The target is uncharacterized protein R325 from Acanthamoeba polyphaga mimivirus.

Target sequence: SYVKSDITNKSYLVQNLPNKEEAAHILGIIDKRISILDDYLRENINKFTEYKPYIEQFNNRIKKLTLYENAPDGKYTSFTVDKGKEIALCLRSRKTGQIHDINLVMYVTLHELAHVACPETDHTELFKKIFIFLIKISIDLNIYKHIDYEADPAEYCGLVIDEDLLK

Starting minibinder: QVVLDNSPWVAMKVELPDGDGIKTITFDLPLEDVDSEVTEADFDLPNLTDEQRAVAVEQGREFYRQVRELRQ

A model of the two together, with the target as the first chain:
Amino acid sequence: SYVKSDITNKSYLVQNLPNKEEAAHILGIIDKRISILDDYLRENINKFTEYKPYIEQFNNRIKKLTLYENAPDGKYTSFTVDKGKEIALCLRSRKTGQIHDINLVMYVTLHELAHVACPETDHTELFKKIFIFLIKISIDLNIYKHIDYEADPAEYCGLVIDEDLLK
Amino acid sequence: QVVLDNSPWVAMKVELPDGDGIKTITFDLPLEDVDSEVTEADFDLPNLTDEQRAVAVEQGREFYRQVRELRQ
């Protein structure tokens, strides 16, 4: 079903499950944070010469992004359609059924955005480099808070996130 | 070609016919999920046709096979 977020005044496709208003609210926050990141990278692209082609690709692909909730019992934690036209995020823990913490969801969002920016599909060394770059920028913008998931692993929709790429 | 790394995810790309063009979807899934069976229910996504879903299943089964071989 479609549920409106007070954050963005947009409606988001969320699962027809309890707390669907909270799911839409989280997507609204994520959508706003993606916009903040996109604006910053576009405005400051010449400061990041090494990443310039990836920032350009990101800027172009995210212009008409549609963000929605993935099915919680689905096999895939997240997916990206047409390299940034759509991003689907799982929002609900398989352990508790509750909406995941926003910072954890933002980590996964950054992972998907790295796929949007990266010319390579697999989790290559270039993908990791771009992912780390996006993480660091997001921390500087206060849209992501660094968590040492290696020391304190987190369950995300059945996946255990247990790495800290900033170490 | 599929490349395994130390990430907790594997990335699966499917390329589906979409009129005269191609629709591309990149899925992130836990590595251990490649031991399960791929079915059409796995691609019950918005805006896919039955034809696109069937193609996704074929490509998904091949991807799962390749990942399982690389893990060995």
């Amino acid at each position: 079903s479609y549920v409106k977020s007070d954050i963005t005044n947009k409606s988001y496709l969320v699962q027809n499950l309890p707390n669907k208003e909270e799911a839409a609210h989280i997507l609204g926050i994520i959508d706003k944070r993606i916009s903040i990141l996109d604006d910053y990278l576009r405005e400051n692209i010449n400061k990041f010469t090494e990443y310039k082609p990836y920032i350009e690709q990101f800027n172009n692909r995210i212009k008409k992004l549609t963000l929605y909730e993935n099915a919680p019992d689905g096999k895939y934690t997240s997916f990206t359609v047409d390299k940034g036209k759509e991003i689907a995020l799982c929002l609900r823990s398989r352990k508790t059924g509750q909406i995941h913490d926003i910072n954890l969801v933002m980590y996964v969002t950054l992972h998907e955005l790295a796929h949007v920016a990266c010319p390579e599909t697999d989790h290559t060394e270039l993908f990791k480099k771009i992912f780390i770059f996006l993480i660091k920028i997001s921390i500087d913008l206060n849209i992501y808070k660094h968590i040492d998931y290696e020391a304190d692993p987190a369950e995300y929709c059945g996946l255990v996130i247990d790495e800290d790429l900033l170490k | 070609q599929v490349v395994l790394d130390n990430s907790p995810w594997v990335a699966m790309k499917v390329e589906l016919p979409d009129g005269d063009g191609i629709k591309t979807i990149t899925f992130d899934l836990p590595l251990e999920d490649v031991d399960s069976e791929v079915t059409e229910a796995d691609f019950d996504l918005p805006n896919l046709t039955d034809e696109q879903r069937a193609v996704a299943v074929e490509q998904g089964r091949e991807f799962y096979r390749q990942v399982r071989e690389l893990r060995q």

All structures and binding changes here come from computation, not from experiments.

Binding-wise, the Asp28→Arg variant is predicted to be unchanged. Binder Asp28, on the second strand, hydrogen bonds to target His115 and His123 but sits near the like charge of Glu112. Arginine turns that repulsion into a salt bridge and keeps the backbone pairing with target Thr77 and Ser78, while giving up the His123 bond. The gain and loss may cancel, and the starting sequence remains the working design.

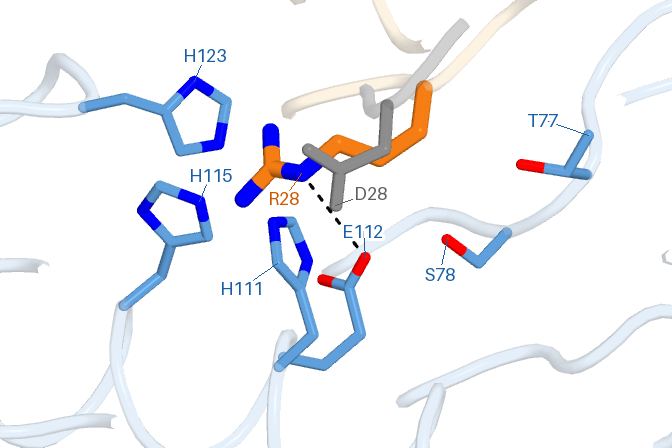
Asp28→Arg, with the old side chain in gray, the new one in orange, and target residues including Glu112, His115 and His123 in blue. Only one of the repeated predictions is pictured each time, with dashes for its possible hydrogen bonds; the text goes by what most predictions agree on, which may be fewer bonds.

Val38→Ile is expected to leave binding as is. This binder loop residue only grazes target Lys75, and isoleucine does the same, so the extra carbon seems to have nothing to pack against. Val38 stays.

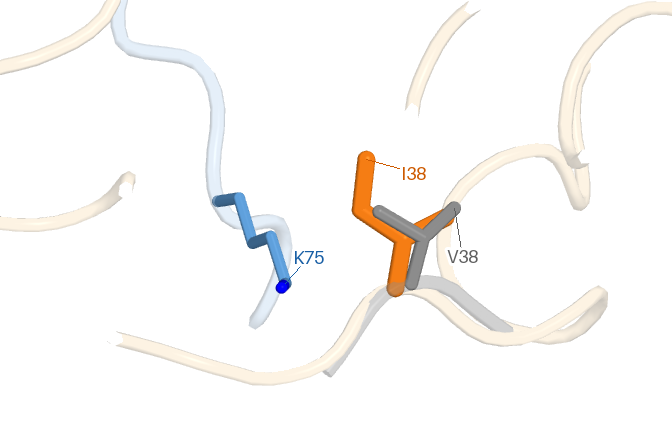
Val38→Ile beside target Lys75.

Going by the prediction, Asp33→Ala probably leaves the binder holding the target more tightly. Aspartate, in the binder's first helix, rests against target Lys75, whereas alanine has no lasting contact with the target. The contacts don't explain the gain, though removing a carboxylate that forms no salt bridge could lower the cost of shedding water. Ala33 joins the working design.

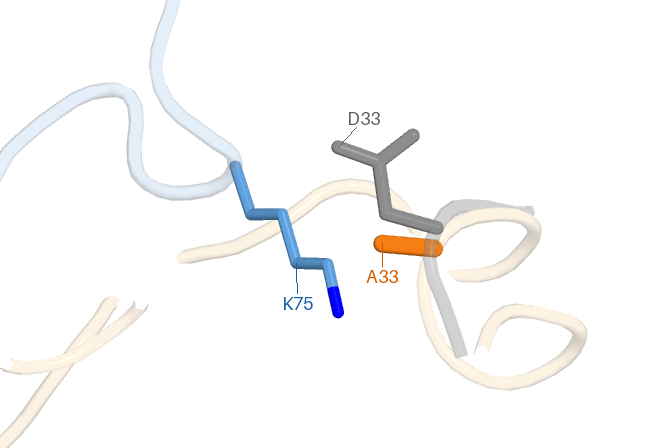
Asp33→Ala with target Lys75.

For Ala11→Tyr + Tyr64→Gln, computed binding is about the same. On the binder's first strand, Ala11 touches target His123; tyrosine instead lies against His115, Thr121 and Asp122 and hydrogen bonds to the Thr121 backbone. In the binder's second helix, Gln64 loses a marginal contact with target Lys75. The mutations could each be neutral or could offset one another, and neither is kept.

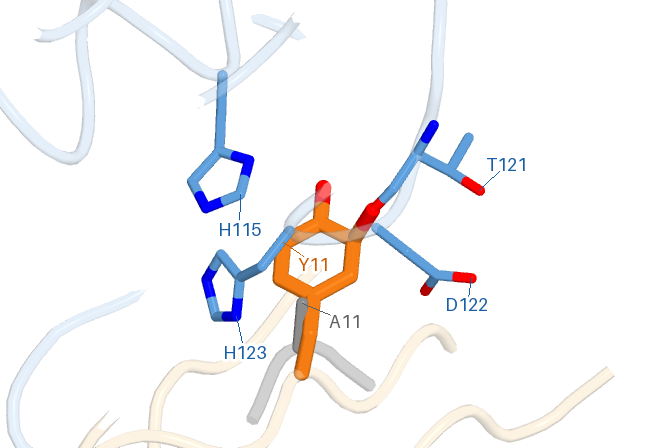
Ala11→Tyr among target His115, Thr121, Asp122 and His123.

Thr26→Ser is expected to make no real difference to binding. This second-strand residue pairs with target Thr80 through its backbone, which serine does equally well. The threonine methyl looks dispensable here, but removing it brings no advantage, so Thr26 stays.

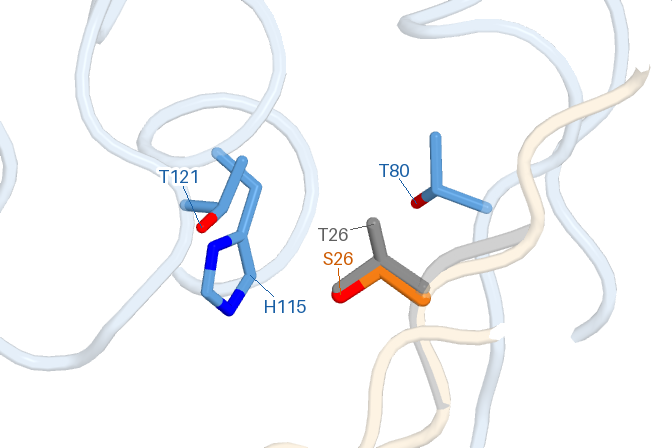
Thr26→Ser with target Thr80, His115 and Thr121.

With Pro30→Tyr, the modelled binder probably holds on just as tightly. Proline, on the second strand, contacts target Leu159. Tyrosine keeps that, spreads over target Lys75, Tyr76 and Thr77, and hydrogen bonds to Arg94 and the Cys157 backbone. Meanwhile, binder Trp9 loses contact with target Tyr107 and Ile161, so the larger footprint may be paid for elsewhere. Pro30 is retained.

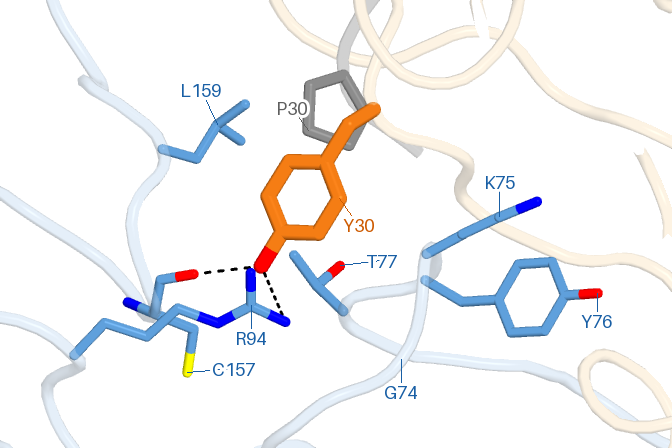
Pro30→Tyr with target residues including Lys75, Arg94, Cys157 and Leu159.

In predicted binding, the Phe27→Val variant is improved. Both side chains sit against target Tyr76 and Phe79 from the binder's second strand. With valine, neighboring Thr26 picks up target His115, and binder Asp28 gains a hydrogen bond to target Ser78. A smaller, β-branched residue suits a strand and may let this one settle better against the target. Val27 is carried forward.

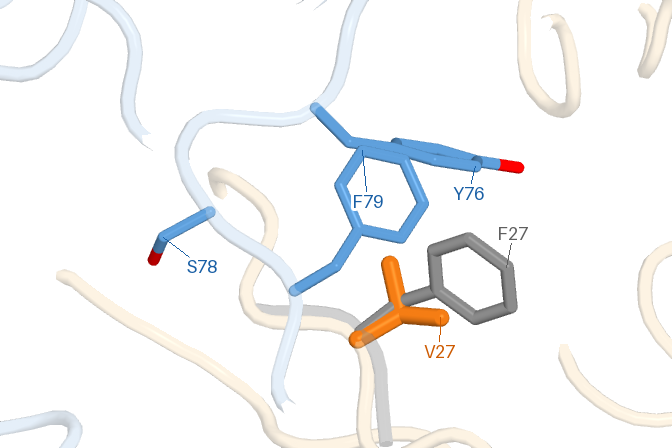
Phe27→Val against target Tyr76, Ser78 and Phe79.

Val3→Arg is expected to leave binding where it is. Near the binder's N-terminus, either residue only brushes target Asp122. Arginine makes no salt bridge despite the opposite charge, perhaps because this loop holds it too loosely. The working design keeps Val3.

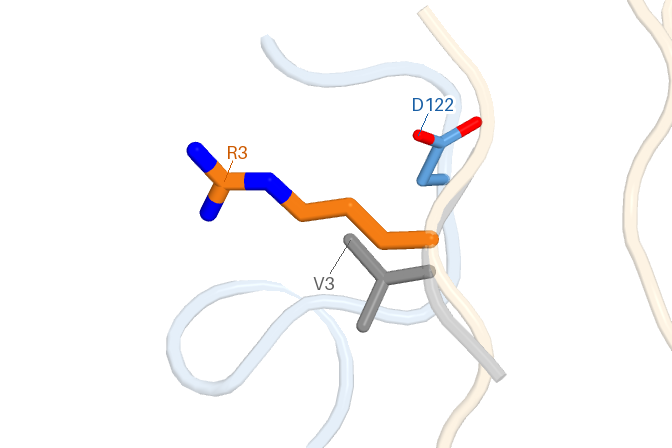
Val3→Arg near target Asp122.

Asp44→Leu probably leaves the computed affinity just as it was. This binder loop position touches target Ala71 with either side chain, and no other contacts shift. The spot seems indifferent to charged versus greasy, and Asp44 stays.

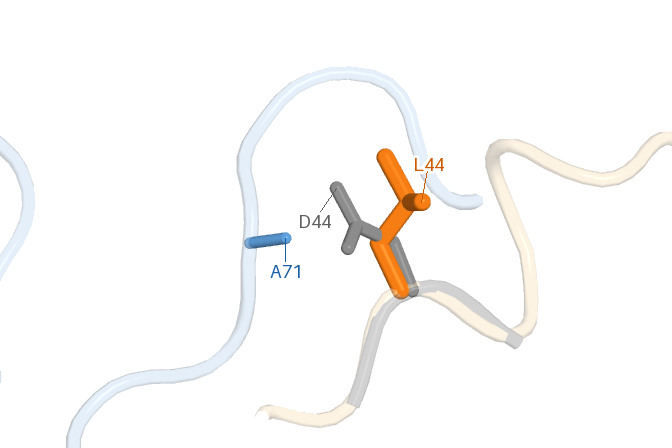
Asp44→Leu beside target Ala71.

Binding-wise, the Lys23→Arg variant is predicted to be impaired. Lysine, on the binder's second strand, forms a salt bridge with target Asp82, and arginine bridges to both Asp82 and Glu86. That looks attractive, but salt bridges have to compete with water, and binder Pro30 and Ala41 lose their respective contacts with target Thr77 and Asp73. The added bridge may not cover those costs. Arginine is dropped.

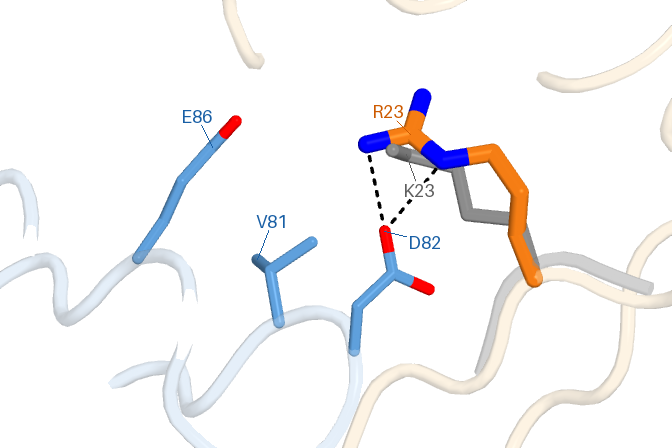
Lys23→Arg with target Val81, Asp82 and Glu86.

Gln1→Asn + Asp42→Glu is expected to weaken binding greatly. Locally, little changes: binder residue 1 still skims target Asp122, and loop residue 42 keeps its salt bridge and hydrogen bond with target Lys75. Farther off, binder Trp9 loses target Thr77 and Tyr107, and the salt bridge from binder Asp5 to target Lys128 disappears. Those losses may matter, but neither mutation can be singled out, and both are discarded.

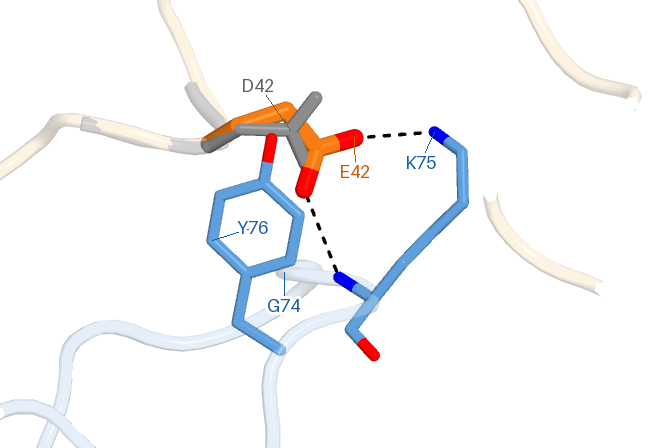
Asp42→Glu with target Gly74, Lys75 and Tyr76.

Trp9→Leu + Thr24→Tyr probably loosens the binder's predicted grip. Trp9, on the first strand, hydrogen bonds to target Thr77 and nestles among Tyr107, Val108, His111, His123, Leu159 and Ile161. Leucine retains only a backbone hydrogen bond to His123. On the second strand, Tyr24 preserves the pairing with target Asp82 and adds contact with Lys83. Losing the indole is the likelier cause, though the pair doesn't isolate it. Neither mutation is kept.

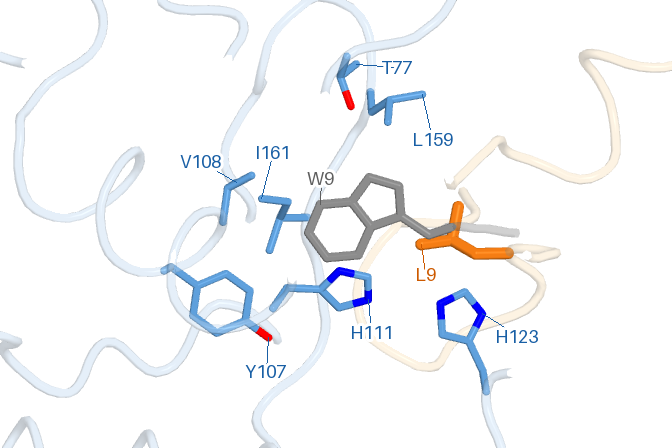
Trp9→Leu among target residues including Thr77, Tyr107, Val108, His111 and Leu159.

In modelled binding, the Lys23→Val + Ala41→Tyr variant is slightly improved. Binder Val23 trades the salt bridge with target Asp82 for simple packing, while Tyr41, in a binder loop, lies against target Asp73 as alanine did. Valine's preference for strands or tyrosine's broader surface could account for the small gain. Both enter the working design.

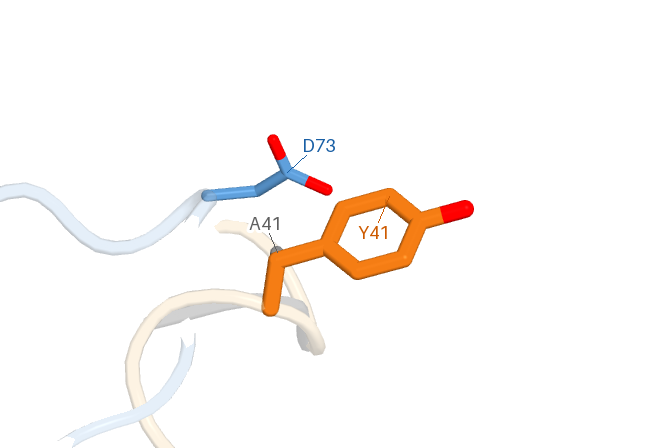
Ala41→Tyr beside target Asp73.

Tyr41→Glu is expected to weaken binding. The ring's contact with target Asp73 goes, and glutamate finds no stable partner, plausibly because the two carboxylates repel. Next door, binder Asp42 also loses its hydrogen bond to the backbone of target Lys75. Tyr41 stays.

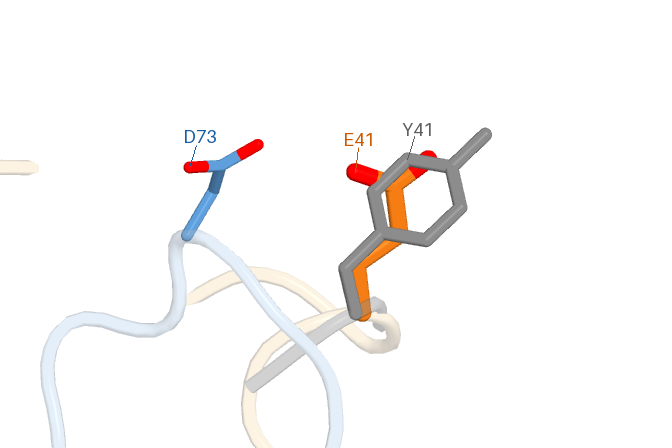
Tyr41→Glu beside target Asp73.

By the prediction, Thr26→Ile probably leaves the binder attached far less tightly. Isoleucine keeps the backbone pairing with target Thr80 and the contact with His115, and also reaches Thr121. However, binder Trp9 loses its hydrogen bonds to target Thr77 and His123 and its packing against Tyr107. Since serine was tolerated earlier, this position may need something small and polar. Thr26 is retained.

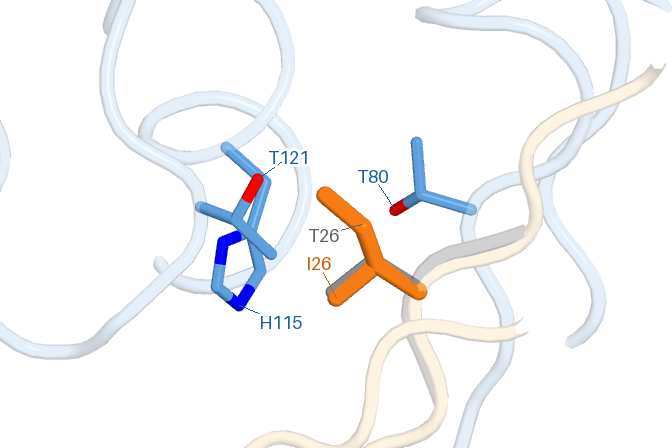
Thr26→Ile with target Thr80, His115 and Thr121.

For Ala11→Gln + Ile25→Gln, computed binding is severely impaired. In the working design, Ala11 touches target His123, and second-strand Ile25 covers target Phe79 and Val81. The variant cannot be placed reliably on the target, so its contacts are unknown. A polar amide on that hydrophobic patch is a reasonable suspect, especially as position 11 accepted tyrosine in another pair, but the effects aren't separated. Both mutations are rejected.

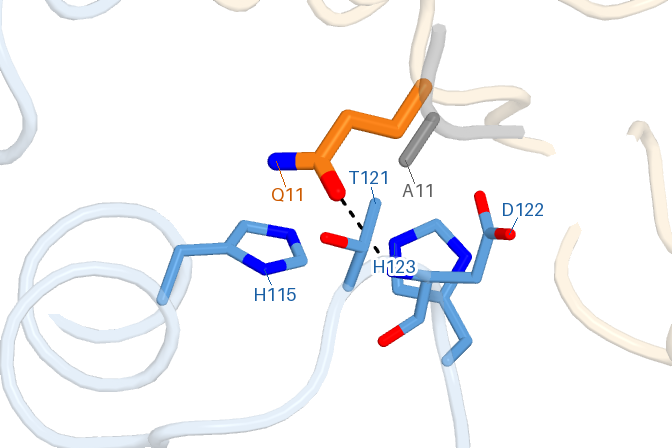
Ala11→Gln with target His115, Thr121, Asp122 and His123.

Asn47→Lys is expected to weaken binding sharply. This binder loop residue exchanges a hydrogen bond with target Glu86 for a salt bridge, which alone doesn't explain the drop. Elsewhere, binder Asp5, Pro30 and Tyr41 lose target Lys128, Thr77 and Asp73, respectively, so accommodating the longer side chain may shift the binder. Asn47 stays.

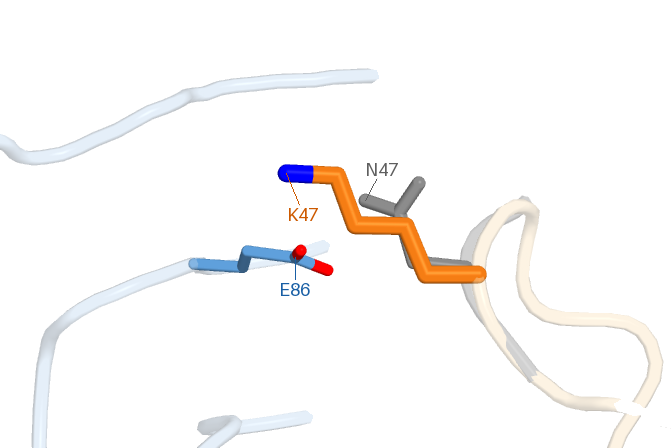
Asn47→Lys beside target Glu86.

Trp9→His probably leaves the binder with a far weaker predicted hold. No trustworthy bound arrangement emerges for this variant. Histidine is aromatic and can donate a hydrogen bond, but, like leucine, it is presumably too small to span target Tyr107, Val108, His111 and Leu159 as the indole does. Here the loss traces to position 9 alone, and Trp9 is kept.

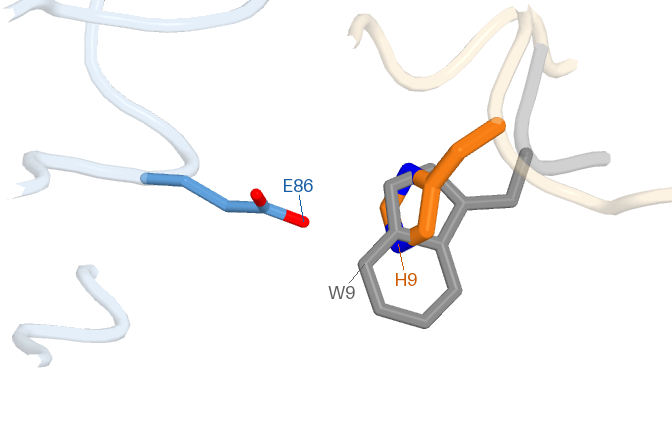
Trp9→His, with the old binder laid onto the new pose and target Glu86 drawn.

Binding-wise, the Gln1→Lys variant is predicted to be badly impaired. Either residue at the binder's N-terminus hardly reaches target Asp122, so the local contacts offer no explanation. Binder Ser36 and Asp42 do lose contacts with target Lys75, though how the terminus would cause that is unclear. Gln1 stays.

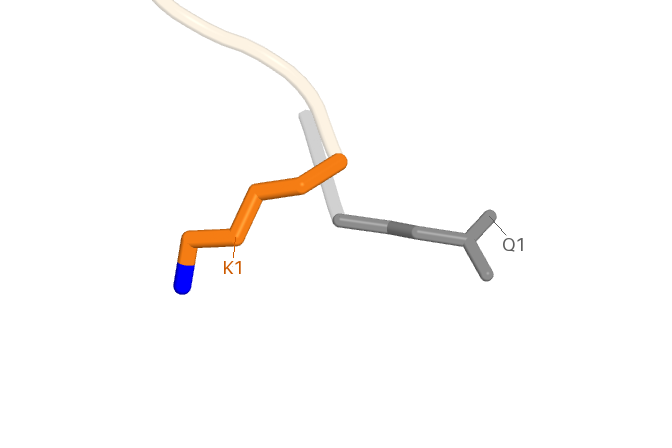
Gln1→Lys, with no target residue close enough to be drawn.

The best design overall carries Lys23→Val + Phe27→Val + Asp33→Ala + Ala41→Tyr. It is predicted to bind far better than the start, with moderate confidence in the modelled interface.

Final sequence: QVVLDNSPWVAMKVELPDGDGIVTITVDLPLEAVDSEVTEYDFDLPNLTDEQRAVAVEQGREFYRQVRELRQ

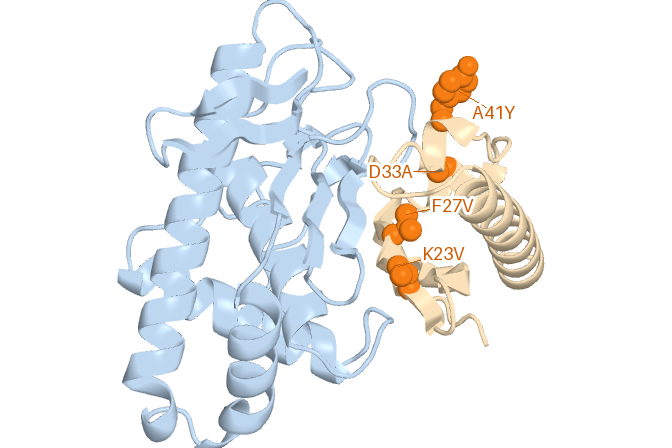
The final complex, with the target in pale blue, the binder in pale orange, and the side chains that differ from the start as orange spheres.

For this target, the predictions favor a binder strand, residues 24 to 28, whose backbone pairs with target Thr77, Ser78, Thr80 and Asp82. Along it, they favor β-branched hydrophobics at 25 and 27 against target Tyr76, Phe79 and Val81, and a small hydroxyl residue at 26, while 28 accepts aspartate or arginine. The other apparent anchor is binder Trp9, with its large ring against target Tyr107, Val108, His111 and Leu159. Around that core, the favored binder has alanine at 33, valine at 23 together with tyrosine at 41, Asp42 paired with target Lys75, and a neutral Asn47 facing target Glu86.

The predictions argue against shrinking binder Trp9, putting isoleucine at 26, placing an acid at 41 beside target Asp73, or replacing Gln1 with lysine, and less certainly against making 25 polar. They also give no reward for simply adding salt bridges: new ones at binder positions 23, 28 and 47 leave computed binding the same or worse.